# Editing a minibinder against an ABC transporter ATP-binding protein

The target is the ATP-binding protein of an ABC transporter, the component that uses ATP to power transport across a membrane.

Target sequence: MSREILKVENLSMRFGGLLAVNGVALTVKEKQVVALIGPNGAGKTTVFNCLTGFYKPSGGSILLDGQPIQGLAGHEIARKGVVRTFQNVRLFKDMTAVENLLIAQHRHLNTNFFAGLFKTPAFRKSEREAMEYAAYWLDKVNLTEFANRPAGTLAYGQQRRLEIARCMMTRPRILMLDEPAAGLNPKETEDLKALISVLREENNATVLLIEHDMKLVMSISDHIVVINQGTPLANGTPEQIRDNPEVIKAYLGEA

Starting design, a helical minibinder of 92 residues: DIVEEYLEYMASASTAHKMIYQILMVYSRMDVGGDQKSLEKIKKLLEKGDKDKALKLVKKVIESAEGYYEDDKELVDEYIKLLKKLAEELSK

Modelled complex:
């Protein structure tokens, strides 16, 4: 039984005289991969920025588990489990892959911090658990053999997968991916697609992604929402969107 | 086994070195930035045992952070608090 995790209704965003997003709607159900697509300049990034609190919407509603989040600060939205790649601090390129995962785990520490804390059995157990979780995600993204490599020395596609693992360390309610295949060669793109499939199937991840390339989206998405010039154009299954003539026209106008 | 390698590394790490990981965890959640390179350098200095250079850089980061604006005041306050505790530890 699929529960609605995120529901966006009548979303609008105005920058001065420009209404960049007008009446956009989408729904993301638990364990669903939803893609938001459209030609360049269609408003995809503006929608993501509204969902993550980088922009305060000019109108509409954004419900997370039925509770409004529109207009909340980015850190509040992230704390509620809406986690986006590249929104926070980027990879620490001089730190190792595993260190990047360890520091991403969000645990509130006792503010009565003192040196003896690090020697307690509770702290040592917590350290092992944190490292086991990081090792689990290194394995999931096929980076275990690179665990002790500085993150900046990894291939571009490996860094992209490490960024996804970093987000997963926070145990997100919804993972938001911002053009995750951008700049990847065909092999790296296939590895990414396989990872997203594993996230959905084995980790029960709920995913909302933006992409420009319709072919990529067709193979990984359960539902697709298409916008153009800031407004809704279509939504449906990959099959329904593939043959939609209005979607095709919008992309031909870009060329 | 990367789990056992890490646990062995942390068991031998100084209190100050463990503190920088806590600071990095809080920093990674913040919407404000600019300290990433400094924090990486502090970590490297602590690994080399260079307390004096590390303390000097921690103090500079504290001065910069006290000017950060408050979109996430609770996190910024915690960040500054941990940095000050690290400075105290390095001053012993």

The site is a group of target helices and loops. Near its middle are the hydrophobic F92, M95 and I103. H75, R79 and the loop around N88 lie on one flank, and F118, E127, R128 and M131 on the other.

All structures and binding effects described here are computed, and none has been measured. Each mutant carries several binder edits and is compared with the reference, the best design up to that point.

## 1. S28N and E66D

Binder S28, in helix 2, hydrogen-bonds to the backbone of target I103. E66, in helix 4, has no lasting contact with the target.

The mutant is predicted to stabilize the complex and becomes the reference. N28 now hydrogen-bonds to target R166, while D66 stays out of the interface. The backbones of binder Y27 and M30 gain bonds to target R90, although binder M19 leaves target F118. The longer amide of asparagine plausibly reaches a partner that serine cannot, but its effect is not separated from that of E66D.

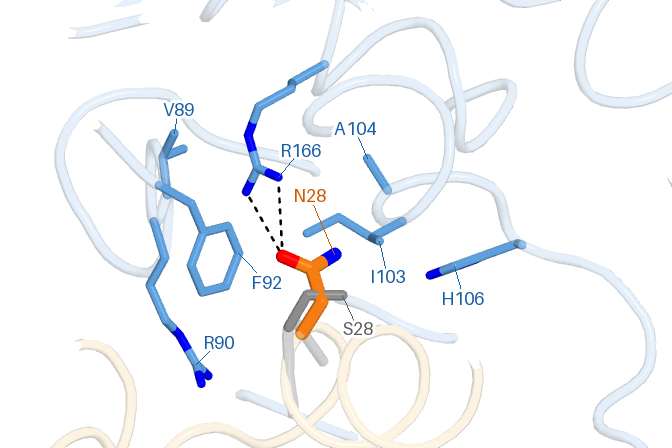
S28N, with the old side chain in gray, the new one in orange and target residues, including I103 and R166, in blue. Here and below, any dashes link polar atoms that lie close in one sampled model; the text counts only contacts that most of the models share.

## 2. M30H and E78K

Binder M30, in helix 2, bonds to target R90 through its backbone. E78, in helix 5, only grazes target T111.

This mutant is expected to be a weaker binder, so the reference stands. K78 settles against target T111, but H30 holds no contact. Binder Y27 also loses its bond to target R90, and binder D31 leaves target H75. Since histidine offers the same backbone groups as methionine, the losses suggest a local shift of the chain.

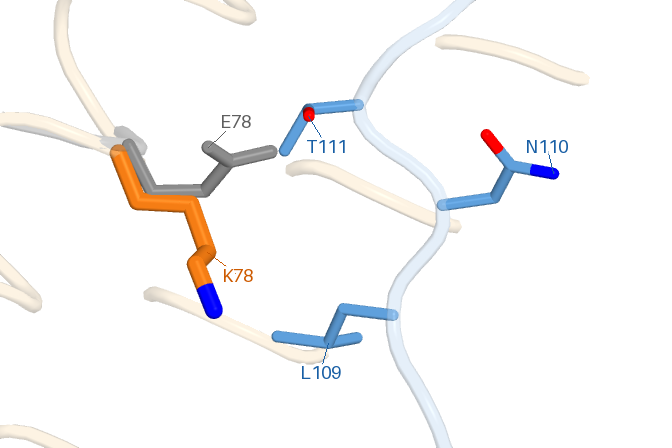
E78K beside target L109, N110 and T111.

## 3. D71E and D72M

Both aspartates sit in the binder loop before helix 5. D71 hydrogen-bonds to target H75, and D72 rests against H75 while forming a salt bridge with target R79.

The pair is predicted to destabilize the complex severely and is dropped. The mutant cannot be placed reliably on the target, so its contacts are unknown. Methionine has no charge to pair with arginine, which makes loss of the salt bridge a reasonable suspect, though D71E may contribute.

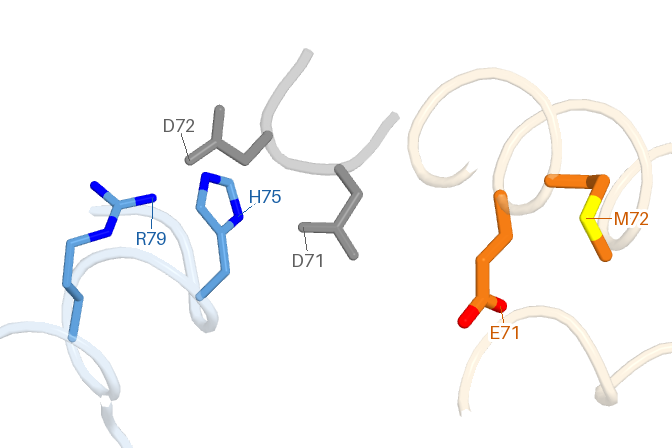
D71E and D72M, laid onto the reference's pose near target H75 and R79.

## 4. Y69R and D71N

Binder Y69, in helix 4, makes no regular contact with the target. D71 is the loop residue bonded to target H75.

Together these edits are expected to give a stronger binder, and both are carried forward. R69 remains off the interface, and N71 bonds to target H75 through its backbone. More changes elsewhere: binder Y27 meets target V89 and binder D31 bonds to target N88, while the binder's backbone bonds to target R90 disappear. This new fit along the target loop may explain the gain, but the contacts do not show which edit causes it.

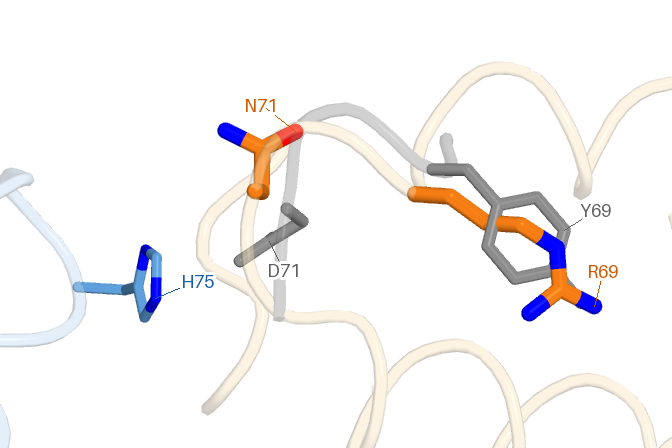
D71N and Y69R, with target H75.

## 5. I2L, Q22Y and N71S

Binder I2, in helix 1, lies against target M131 and A135. Q22, in helix 2, touches target F113 and bonds to the backbone of target N110. N71 has its backbone bond to target H75.

The prediction is a more stable complex, and this mutant takes over as the reference. Y22 nestles among target L109, F118 and F123 and hydrogen-bonds to target E127. L2 contacts target M131 and A147, and S71 only brushes target H75. Binder E74 gains a salt bridge to target R79, while binder R29 lets go of target R107 and L109.

Tyrosine suits a hydrophobic patch with an acid at its edge, since the ring can be buried while the hydroxyl finds a partner. That is a likely source of the gain, although the edits are only tested together.

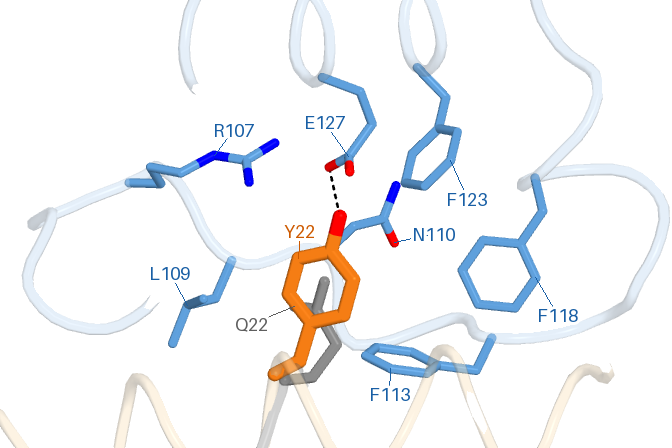
Q22Y among target L109, N110, F113, F118, F123 and E127.

## 6. L24A, Q36E and S71K

Binder L24, in helix 2, covers target F92, M95 and I103. Q36, in helix 3, leans on target F92 and bonds to the backbone of target R90 and L91. S71 is marginally in touch with target H75.

A weaker binder is expected, and the edits are set aside. A24 reaches only target I103, E36 keeps F92 but loses the hydrogen bonds, and K71 finds no partner. Binder D31 also loses bonds to target N88. Alanine probably leaves the hydrophobic patch underfilled, and glutamate, unlike glutamine, cannot donate a side-chain hydrogen bond to a backbone carbonyl.

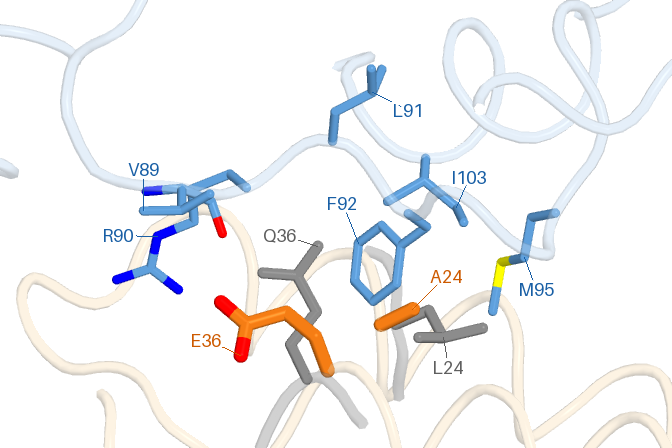
Q36E and L24A facing target R90, L91, F92, M95 and I103.

## 7. L2I and Y27Q

Binder L2 sits against target M131 and A147. Y27, in helix 2, lies across target V89 and F92.

These edits are predicted to destabilize the complex greatly, leaving the reference in place. I2 keeps the leucine's partners and adds target A135, but Q27 hardly reaches V89 or F92. Binder D31 shifts from target N88 toward H75. Isoleucine was already present in earlier references, so the likelier cause is the exchange of an aromatic ring for a smaller polar group on a nonpolar surface.

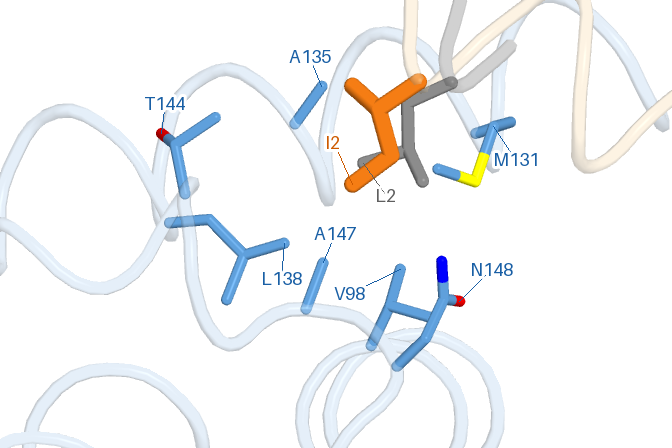
L2I near target M131, A135 and A147.

## 8. Y27W and D72S

Binder Y27 is the ring on target V89 and F92. D72 touches target H75 and pairs with target R79.

The complex is predicted to be less stable, and neither edit is kept. W27 retains the tyrosine's partners. S72 hydrogen-bonds to target H75, but the salt bridge is gone. Binder N28 also loses target R166, and binder Q36 loses its bond to target L91. The missing charge could account for the result, as could a bulkier ring displacing its neighbors.

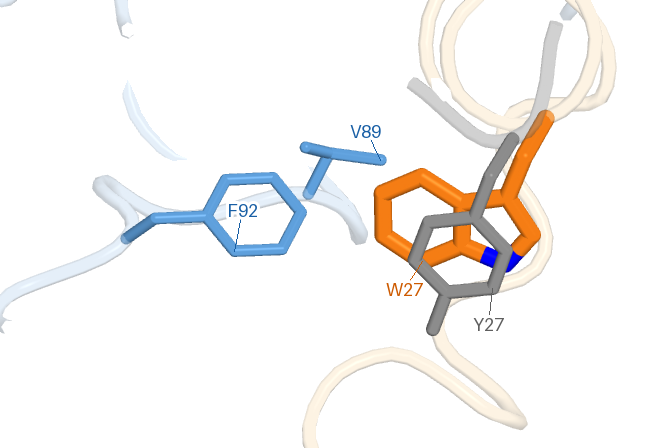
Y27W against target V89 and F92.

## 9. V3I, L7A and D72E

In binder helix 1, V3 contacts target M131 and E132, and L7 rests along target E127 and R128. D72 holds its salt bridge to target R79.

This combination is expected to be a much weaker binder and is discarded. I3 moves from target M131 to R128, A7 loses touch with the target, and binder E4 no longer pairs with R128. E72 still meets target H75 but forms no salt bridge, which suggests that side-chain length matters there as well as charge. A loosened helix 1 probably adds to the cost.

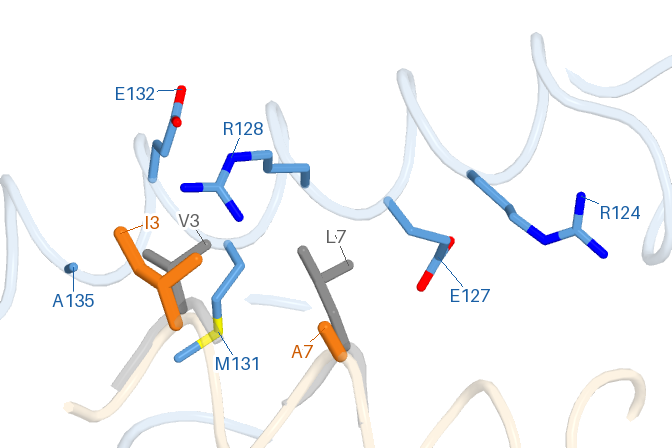
V3I and L7A opposite target E127, R128, M131 and E132.

## 10. E4D and Y6F

Binder E4 forms a salt bridge with target R128. Y6, also in helix 1, lies against target L102, E127 and M131 and hydrogen-bonds to E127.

Predicted stability is essentially unchanged, and the reference stays. D4 keeps the salt bridge. F6 keeps target L102 and M131 but loses E127, while binder V3 gains a contact with target R128. Unless the edits offset each other, the ring at position 6 seems to matter more than its hydroxyl, and either acid serves at position 4.

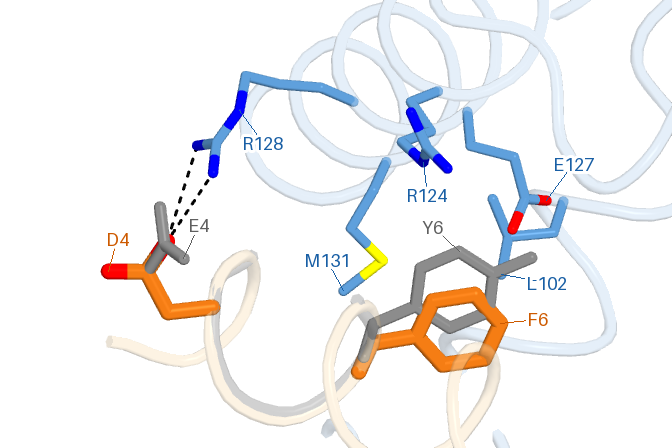
Y6F and E4D with target L102, E127, R128 and M131.

## 11. D72W and E74T

Binder D72, in the loop, and E74, in helix 5, both form salt bridges with target R79. D72 also touches target H75.

The mutant is predicted to destabilize the complex sharply and is not retained. W72 still lies against H75, but T74 makes no stable contact. Target R79 is left without its acidic partners, and a large ring beside the histidine apparently cannot compensate.

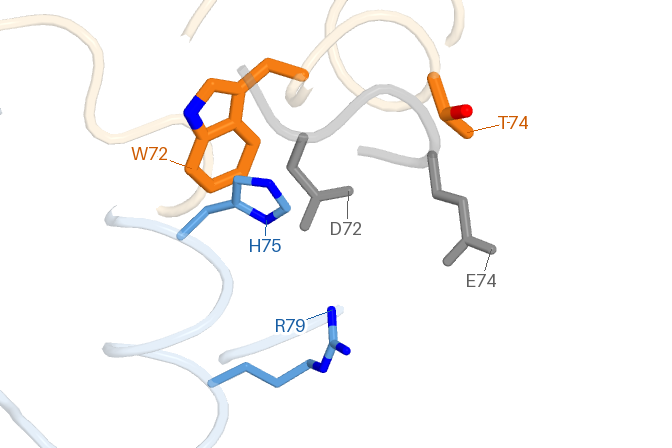
D72W and E74T near target H75 and R79.

## 12. D31E and V32K

These residues lie in the binder loop after helix 2. D31 fits against target Q87 and N88, bonds to the backbone of N88 and V89, and bonds to N88 through its own backbone. V32 just skims target V89.

The expectation is a weaker binder, so the reference holds. E31 keeps its backbone bond to N88 but otherwise turns toward target G74 and H75. K32 has no lasting contact, and binder E74 loses target R79. The extra methylene likely carries the carboxylate past the backbone groups that aspartate reaches.

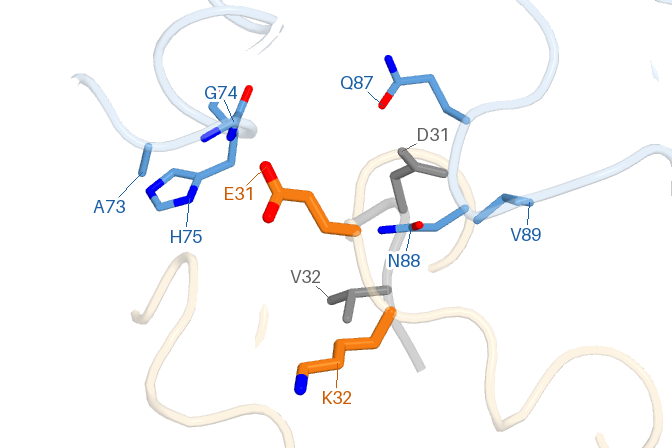
D31E and V32K beside target G74, H75, Q87, N88 and V89.

## 13. T15R and R29V

Both positions are in binder helix 2, where T15 touches target F118 and R29 lies against target H106.

A large destabilization is predicted, and the edits are left behind. R15 and V29 keep the same partners, so their own contacts do not explain the result. Binder Y6 and Y22 both lose their hydrogen bonds to target E127, hinting at an indirect change in how the helices sit.

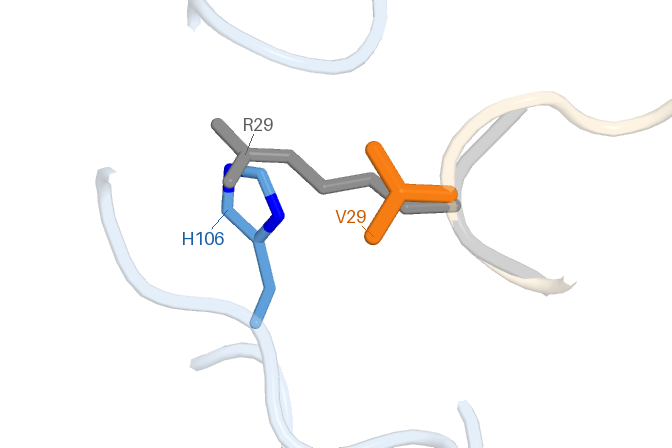
R29V next to target H106.

## 14. Y22K, D31E and E78N

Binder Y22 sits among target L109, F118 and F123 and bonds to target E127. D31 grips the target loop from Q87 to V89, and E78 is in slight contact with target T111.

These edits are expected to make a weaker binder and are not carried forward. K22 touches only target F113 and does not pair with E127, despite its charge. E31 retains just the backbone bond to target N88, N78 is off the interface, and binder E74 loses target R79. Both the missing ring and the looser hold on the loop could contribute.

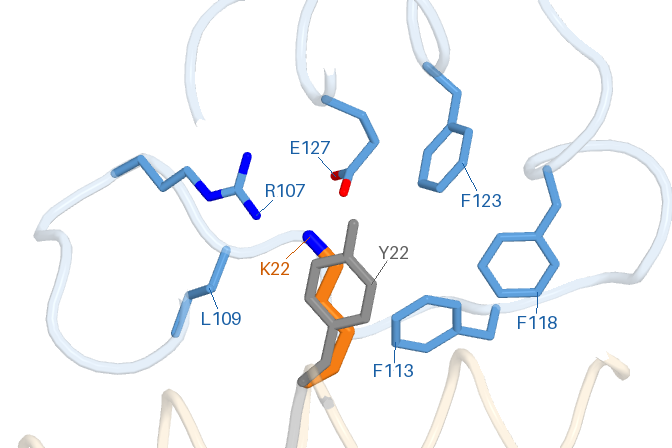
Y22K with target L109, F113, F118, F123 and E127.

## 15. L24A, M25L and D31S

Binder L24 spans target F92, M95 and I103, and its neighbor M25 contacts target I103 and R107. D31 is bonded to the target loop at N88 and V89.

The complex is predicted to be far less stable, and the reference is kept. A24 loses target M95, L25 trades target R107 for L109, and S31 scarcely reaches target N88. The salt bridge from binder E74 to target R79 also disappears. Reduced hydrophobic cover and lost loop bonds probably add up, though no edit is isolated.

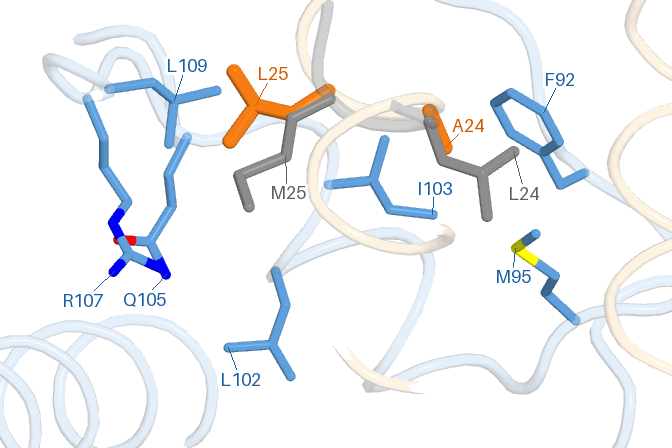
M25L and L24A against target F92, M95, I103, R107 and L109.

## What the predictions favor

The best design is mutant 5, which is expected to be a much stronger binder than the start and has a confidently modelled interface. It carries I2L, Q22Y, S28N, E66D, Y69R and D71S.

Final sequence: DLVEEYLEYMASASTAHKMIYYILMVYNRMDVGGDQKSLEKIKKLLEKGDKDKALKLVKKVIESADGYRESDKELVDEYIKLLKKLAEELSK

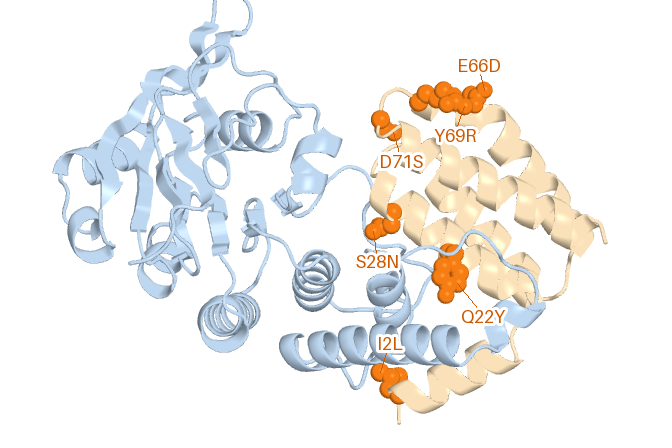
The final complex, with the target in pale blue, the binder in pale orange and side chains that differ from the start as orange spheres.

Because edits always come in groups, the preferences at single positions are inferences. The predictions favor substantial hydrophobic side chains on binder helix 2: leucine at 24 over target F92, M95 and I103, tyrosine at 27 on target V89 and F92, and tyrosine at 22 between the target's F118 patch and E127. In helix 1, an aromatic ring at 6 and leucine at 7 cover the target surface around L102, R128 and M131, with either acid at 4.

The favored polar residues have a particular reach. Binder N28 meets target R166, binder D31 and Q36 bond to the target backbone between N88 and L91, and binder D72 and E74 pair with target R79. Every mutant that replaces D31 or D72 is predicted to bind more weakly, even with glutamate.

The predictions argue against shrinking binder L24 or L7 to alanine, exchanging the ring at 22 or 27 for a flexible polar side chain, and leaving target R79 without an acidic partner.